# Design review: a minibinder against a bacterial methylated-DNA--protein-cysteine methyltransferase

The starting design was a 69-residue minibinder whose two helices and connecting loop all lay against the target, a bacterial methylated-DNA--protein-cysteine methyltransferase. Each effect described here reflects a model's assessment of a predicted interface, so neither structures nor outcomes were measured.

Target sequence: MSEFTVMENQSHTCVHHISYYSSPLGVITLAADGKGLVGLWFEGQKHYGRGLSDNRQAVDTPPIRQARQWLDLYFSGRAVDFTPPLHLVGTDFQLAVWRELLTIPAGQTVTYRQIAARIARRKGVDSMSAQAVGNAVGHNPISIIIPCHRVLGTDGSLRGYAGGLERKEWLLRHEGVTLPSEPHQ

Starting binder sequence: LKEQKKLLKKRLKILFSIMDEYGKKYGDFMDPDEEENEEFDETFDAFDKIMDKLFPELAEVMELERKLQ

Predicted structure:
């Protein structure tokens, strides 16, 4: 199952396994370690490869093979009823946000404000910083599988996406989300 | 215990206000056309570390308060 690790003084000598996947949105880099998938990045996205060690091997390990199966089903338009083993490394706050993202089903969206409210409730505080949530959402290390593309502004705007707004729009339409006509800017 | 809880919540509220003001001034939601901002990332990493200290302390105080009732 997935493993969540708080990022504090983690060893940077661990071996990362790298593989590439051809997709309708361009080349995707898959990365894993011995505990699970640690990254899924579009070519050219922000934060590409963040956290990867210099010790890398080009090999398809079980988490990467499961990620490939997941992507095959997802891009074919089929429901995916499993999650590859994930190894998420981040701050406690980042992990909390990414856990909330994992609960958003395909075809649905939530707002950044709704995520903030969920975090506030779980943490026992009256409110949560919207900017903190937006920053954590934008640092999602595993695109698509952790569905940060499903988070919108309260006005329905796409706001931002590390992989670019064209990819975010494509993913949402692929999942059956109705988006407003395209007003540029 | 009640006063500790109140103080921790106040500190978190102040932190959130600072994070929101900083983000409004310097931040945007992950536009790939903009260059990476190392100073912004380092600042938010520091905010995250403060949250990582305060949230567990709040959770501990709340758990102790619950047990004593």
């Amino acid at each position: 199952m997935s493993e969540f690790t708080v990022m504090e003084n983690q060893s940077h000598t661990c071996v990362h396994h790298i593989s590439y996947y051809s997709s309708p949105l361009g080349v995707i880099t898959l990365a894993a370690d011995g505990k699970g998938l640690v990254g899924l990045w579009f070519e050219g996205q922000k934060h590409y490869g963040r956290g990867l060690s210099d010790n890398r091997q080009a090999v398809d390990t079980p988490p990467i093979r499961q990620a490939r199966q997941w992507l095959d089903l997802y891009f074919s338009g089929r429901a995916v009823d499993f999650t590859p083993p994930l190894h998420l490394v981040g701050t406690d706050f980042q992990l909390a946000v990414w856990r909330e993202l994992l609960t958003i089903p395909a075809g649905q969206t939530v707002t950044y404000r709704q995520i903030a409210a969920r975090i506030a409730r779980r943490k026992g505080v009256d409110s949560m910083s919207a900017q903190a949530v937006g920053n954590a959402v934008g640092h999602n290390p595993i695109s698509i599988i952790i569905p940060c593309h499903r988070v919108l502004g309260t006005d329905g705007s796409l706001r931002g996406y590390a992989g670019g707004l064209e990819r975010k729009e494509w993913l949402l339409r692929h999942e059956g989300v109705t988006l407003p006509s395209e007003p540029h800017q | 215990l009640k006063e500790q809880k109140k103080l921790l919540k106040k500190r978190l509220k102040i932190l959130f206000s600072i994070m929101d003001e900083y983000g409004k001034k310097y931040g945007d939601f992950m536009d790939p056309d903009e260059e990476e901002n190392e100073e912004f990332d380092e600042t938010f990493d520091a905010f995250d570390k403060i949250m990582d200290k305060l949230f567990p302390e709040l959770a501990e105080v709340m758990e102790l308060e619950r047990k004593l009732q």

On the binder's first helix, Phe16 rested against target residues Ser127, Met128 and Ser129, while Asp20 hydrogen-bonded to target Ser129 and the backbone of Ala130 and Gln131. The loop made hydrogen bonds to target Lys46 and His47. On the second helix, Phe44 met target Gln131 and Asn135, Met51 met target Phe93, and Phe55 lay against target Lys123 and Val125.

A script made each variant from the working design, meaning the best design up to that point. Residues below belong to the binder unless marked as the target's.

## The loop and the second helix

Met30 to Glu with Glu34 to Asn left the ranking essentially unchanged. Met30 had only grazed target Tyr161, whereas Glu30 lay against target Tyr112 and Arg159. However, positions 31 and 34 both lost their backbone hydrogen bonds to target Lys46. The gains and losses may have cancelled, and the starting design was kept.

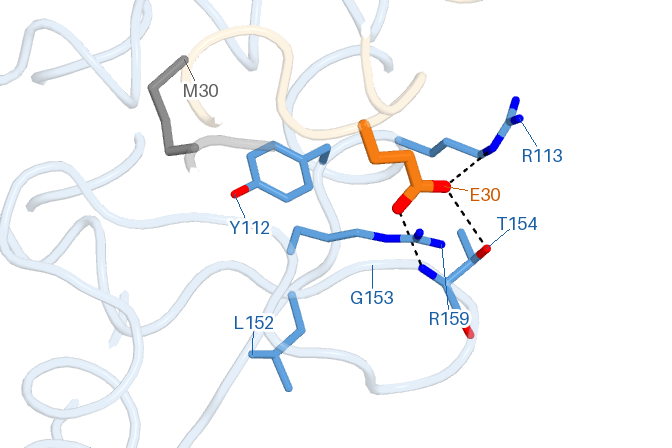
Met30 to Glu, with the old binder laid onto the new pose, showing the old side chain in gray, the new one in orange and target residues, including Tyr112 and Arg159, in blue. The close-ups each come from a single predicted structure, whose polar contacts are dashed; the description keeps to bonds found in a majority of the models.

Glu34 to Val with Phe55 to Tyr ranked far worse. The model could not place this variant reliably, leaving no new contacts to inspect. A hydroxyl may be poorly tolerated where Phe55 met target Lys123 and Val125, but a branched valine could also have disturbed the loop backbone that bonded to target Lys46.

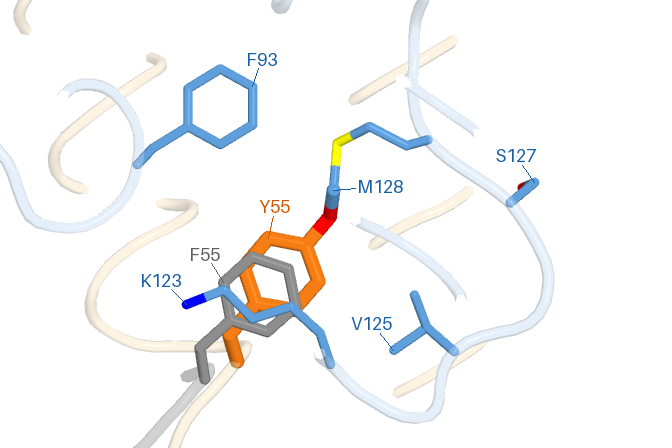
Phe55 to Tyr beside target Phe93, Lys123, Val125 and Met128.

Asp41 to Leu with Phe44 to Tyr was predicted to weaken binding. Position 41 remained at the fringe of target His47, and Tyr44 met target Gln131 and Asn135 as phenylalanine had. Although Glu34 lost its backbone hydrogen bond to target Lys46, the contacts at the substituted positions did not explain the decline.

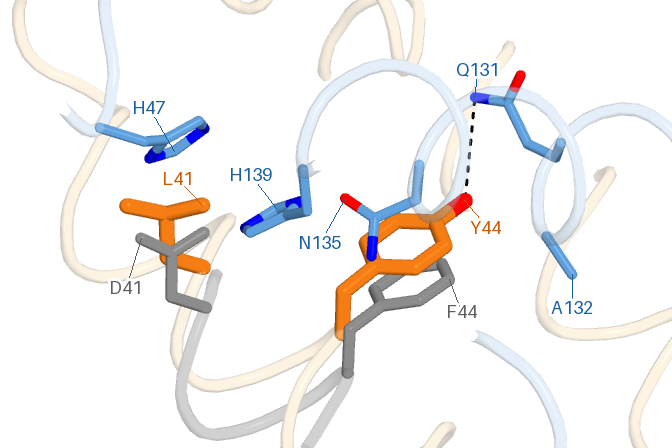
Phe44 to Tyr and Asp41 to Leu, with target His47, Gln131 and Asn135.

Phe29 to Pro with Pro56 to Ala ranked better and became the working design. In the loop, position 29 shifted from target Gly134 to target Gln131 and Asn135, and on the second helix Phe44 gained contact with target Ala132. Pro56 had only brushed target Asp92, and Ala56 had no consistent partner. Proline can stiffen a loop and alanine suits a helix, so either substitution may have helped by shaping the backbone.

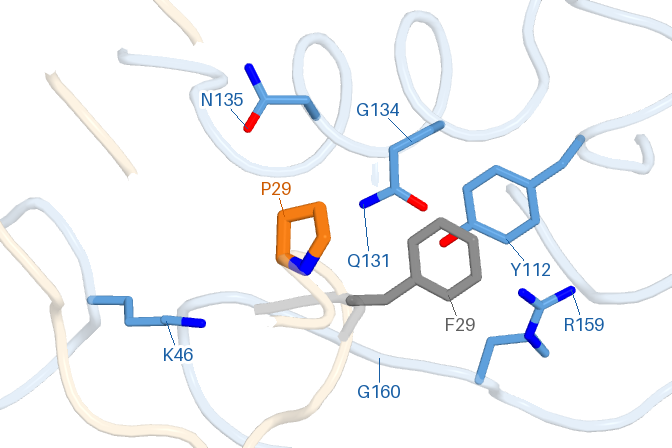
Phe29 to Pro near target Gln131, Gly134 and Asn135.

Leu7 to Ala with Glu36 to Asp made no appreciable difference and was not kept. Position 7, on the first helix, had no lasting target contact with either side chain. The shorter Asp36 gave up close contact with target Lys46 and a hydrogen bond to the backbone of target His47, and Met30 lost contact with target Gly134. These interactions apparently contributed little here.

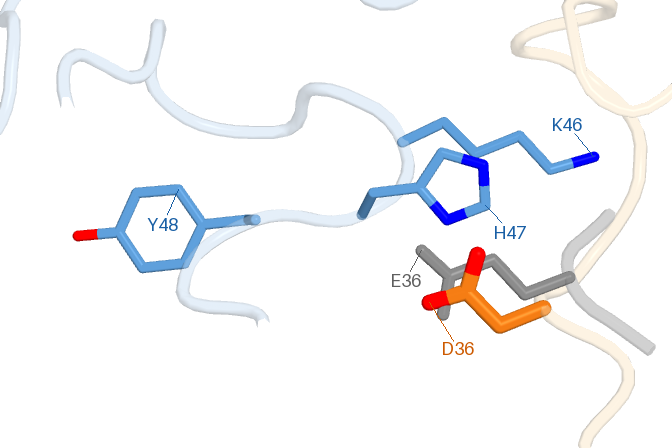
Glu36 to Asp beside target Lys46, His47 and Tyr48.

## The helix faces around target Met128 and Ala132

Leu12 to Lys with Phe16 to Leu was predicted to weaken binding greatly, and no dependable bound arrangement emerged. Leu12 had been at the edge of target Val125, while Phe16 had covered target Met128 and Ser129. Leucine may have been a poor replacement for the flat ring, though the added charge at position 12 could also have been responsible.

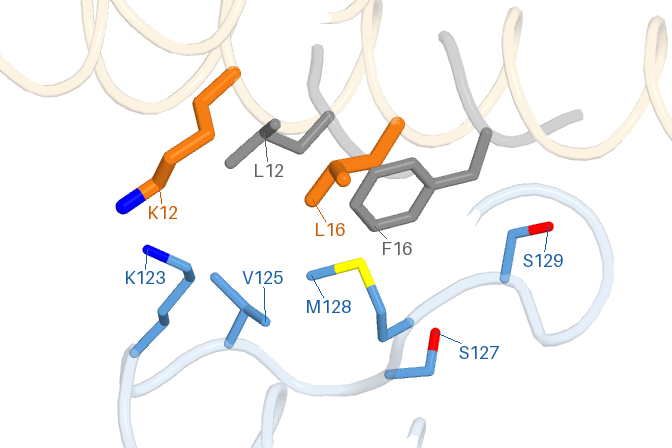
Phe16 to Leu and Leu12 to Lys, with target Val125, Met128 and Ser129.

Met51 to Arg with Leu58 to Lys, both on the second helix, ranked far worse and left the binder's placement uncertain. Met51 had nestled against target Phe93 and Ala132, a nonpolar patch likely to disfavor a charged group. Leu58 had only skimmed target Lys123, Gly124 and Val125.

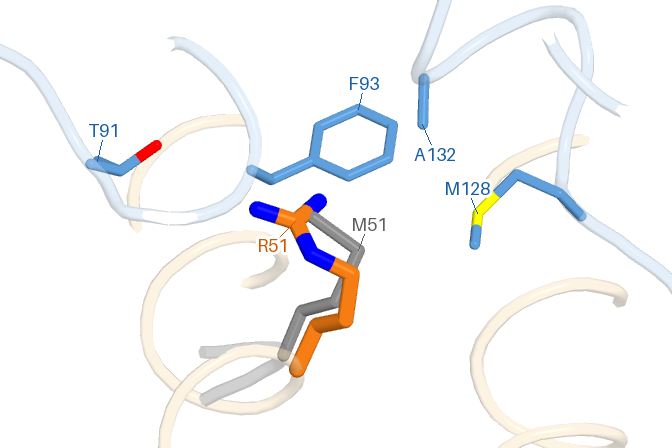
Met51 to Arg near target Phe93, Met128 and Ala132.

Phe44 to Asn with Leu58 to Lys ranked worse. The small, polar Asn44 retained contact with target Asn135 but lost target Gln131 and Ala132. Lys58 settled against target Gly124 and Val125 and bonded to the glycine's backbone. Met62 and Lys9 both lost that glycine, with Lys9 forming a salt bridge to target Asp126 instead. Because Lys58 allowed a defined complex here, Arg51 was the likelier cause of the previous variant's large drop.

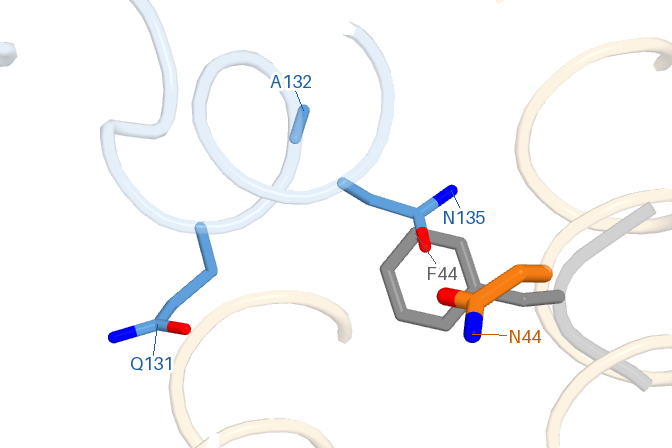
Phe44 to Asn, with target Gln131, Ala132 and Asn135.

Phe16 to Tyr with Glu36 to Tyr was predicted to weaken binding sharply. Tyr16 kept the ring's contacts and added a hydrogen bond to the backbone of target Ser127. Nearby, however, Asp20 lost its close fit against target Ser129 and its bond to the backbone of target Gln131, and Phe44 lost target Ala132. In the loop, Tyr36 leaned on target His47 without the glutamate's hydrogen bond.

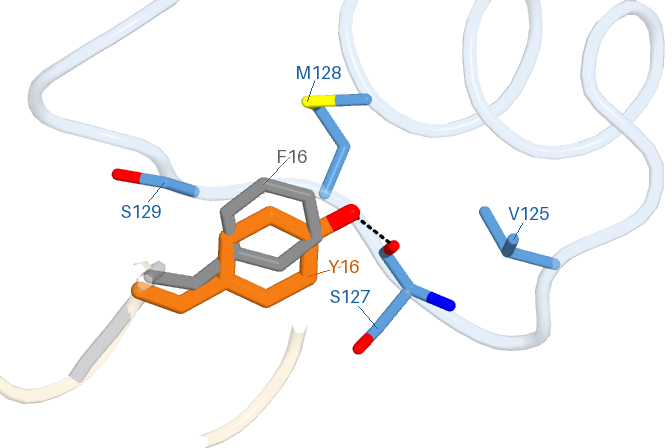
Phe16 to Tyr beside target Ser127, Met128 and Ser129.

Phe16 to Tyr with Asp31 to Pro also ranked far worse. Pro31 lost the backbone hydrogen bond to target Lys46, and Pro29 lost target Asn135. A new salt bridge from Asp41 to target Lys46 and a hydrogen bond from Asp52 to target Thr91 did not compensate. Tyr16 again covered target Ser127 through Ser129, and Asp20 suffered the same losses as before. This repetition suggested that the hydroxyl unsettled the first helix's fit, although Tyr16 was never tested alone.

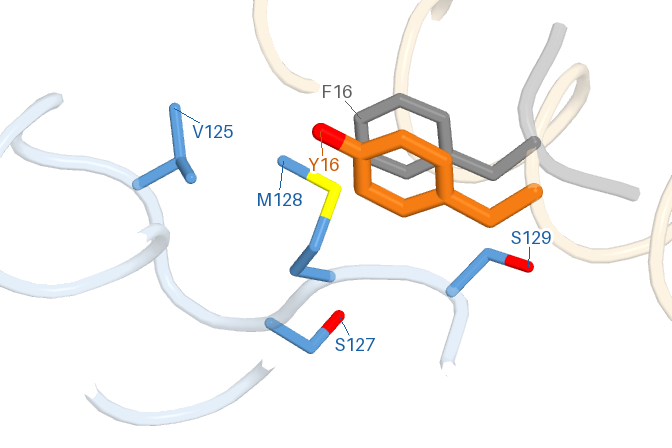
Phe16 to Tyr, with target Val125, Ser127, Met128 and Ser129.

Phe16 to Ser with Phe40 to Pro caused a steep fall in rank, and the model found no convincing complex. Serine removed the ring that had covered target Met128 and Ser129. Phe40 had made only glancing contact with target Gln131 and Asn135, but proline there could have distorted the second helix.

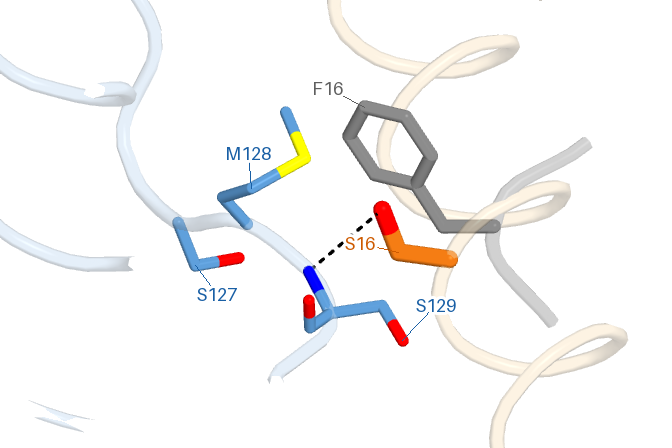
Phe16 to Ser opposite target Ser127, Met128 and Ser129.

Asp31 to Gln with Phe55 to Arg was predicted to weaken binding severely, with no trustworthy placement of the binder. Asp31 had bonded to target Lys46 through its backbone, which glutamine could in principle also do. Suspicion therefore fell more on Arg55, which replaced a ring lying against target Lys123, Val125 and Met128 with a positive charge near that lysine.

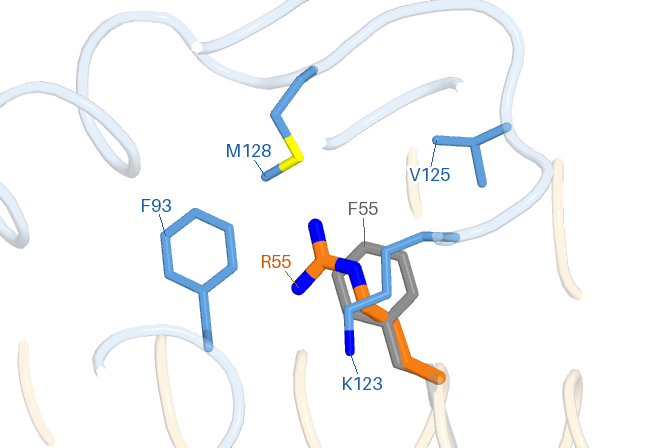
Phe55 to Arg, with the variant laid onto the earlier design's pose, near target Lys123, Val125 and Met128.

Pro32 to Tyr with Phe55 to Met ranked worse. Tyr32 lost the proline's contact with target Leu165 and scarcely reached target Tyr161. Met55 retained target Lys123 and Met128 but lost target Val125. Elsewhere, Met30 lost target Gly134, and Lys9 exchanged its bond to target Gly124 for a salt bridge with target Asp126. Methionine may have partly replaced the ring's nonpolar surface, since the drop was smaller than in the variants carrying Tyr55 or Arg55.

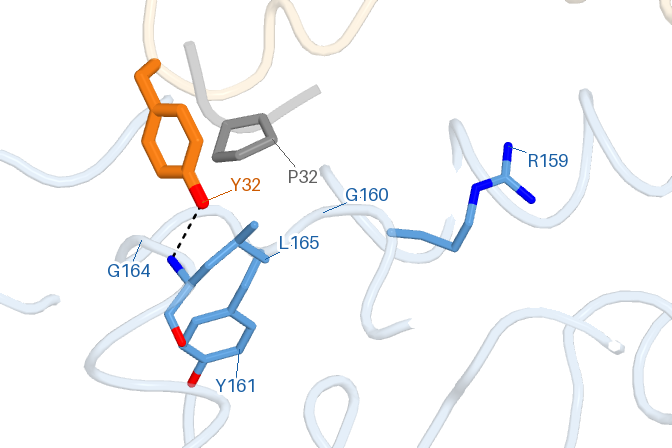
Pro32 to Tyr near target Tyr161, Gly164 and Leu165.

## The surface around target Gln131

Met19 to Leu with Asp20 to Gln, both on the first helix, was predicted to weaken binding. Leu19 sat more loosely against target Ala132 than methionine had. Gln20 touched target Gln131 but lost the hydrogen bonds to that residue's backbone and to target Ser129. Aspartate's short, negative side chain probably suited the exposed backbone amides at the start of this target helix. New contacts from Asp28 to target Arg159 and from Pro32 to target Gly160 did not offset the losses.

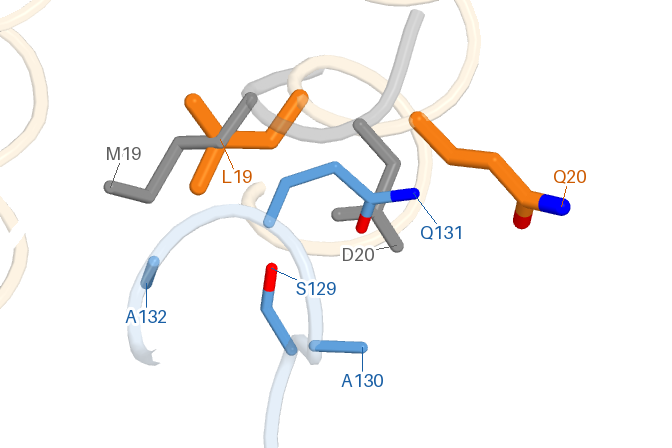
Asp20 to Gln and Met19 to Leu, with target Ser129, Ala130, Gln131 and Ala132.

Phe40 to Tyr with Phe44 to Met was predicted to strengthen binding, and both substitutions were kept. Tyr40 turned a marginal contact with target Gln131 into a hydrogen bond. Met44 stayed against target Gln131 and Asn135, though it lost target Ala132. In the loop, Asp28 gained a salt bridge to target Arg159, Pro29 reached target Gly134, and Met30 formed a backbone-to-backbone hydrogen bond with target Tyr161. Asp45 lost its salt bridge to target Arg50. The new hydroxyl, the flexible methionine or both may have let the loop settle more closely.

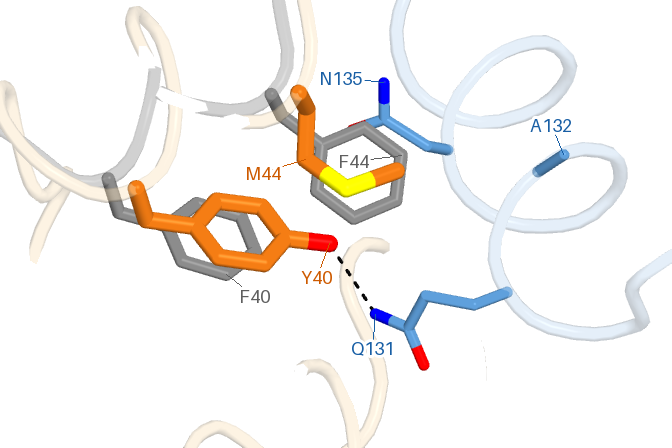
Phe44 to Met and Phe40 to Tyr, with target Gln131, Ala132 and Asn135.

## The whole interface

The best design overall carried Phe29 to Pro, Phe40 to Tyr, Phe44 to Met and Pro56 to Ala. It ranked far better than the start, and its interface was predicted with confidence.

Final binder sequence: LKEQKKLLKKRLKILFSIMDEYGKKYGDPMDPDEEENEEYDETMDAFDKIMDKLFAELAEVMELERKLQ

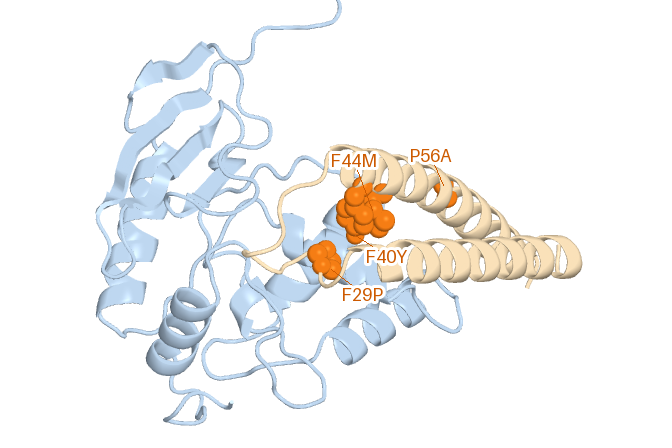
The final complex, with the target in pale blue, the binder in pale orange and the side chains that differ from the start as orange spheres.

Because substitutions always came in pairs, preferences at single positions remain inferences. The predictions favored nonpolar side chains on the helix faces: Phe16 against target Ser127 through Ser129, Met51 against target Phe93 and Ala132, and Phe55 against target Lys123, Val125 and Met128. Around target Gln131, they favored a short hydrogen-bond acceptor, Asp20, and the pairing of hydroxyl-bearing Tyr40 with flexible, nonpolar Met44. They also favored Pro29 in the loop combined with Ala56 in the helix, while the changes tried at positions 7, 30 and, with Asn and Asp respectively, 34 and 36 were tolerated.

The predictions argued against replacing Phe16 or Phe55, even with tyrosine, against positive charge at position 51 or 55, and against tyrosine or asparagine at position 44. An added hydrogen bond or salt bridge accompanied a better ranking only when the main nonpolar contacts and the Asp20 hydrogen bonds were preserved.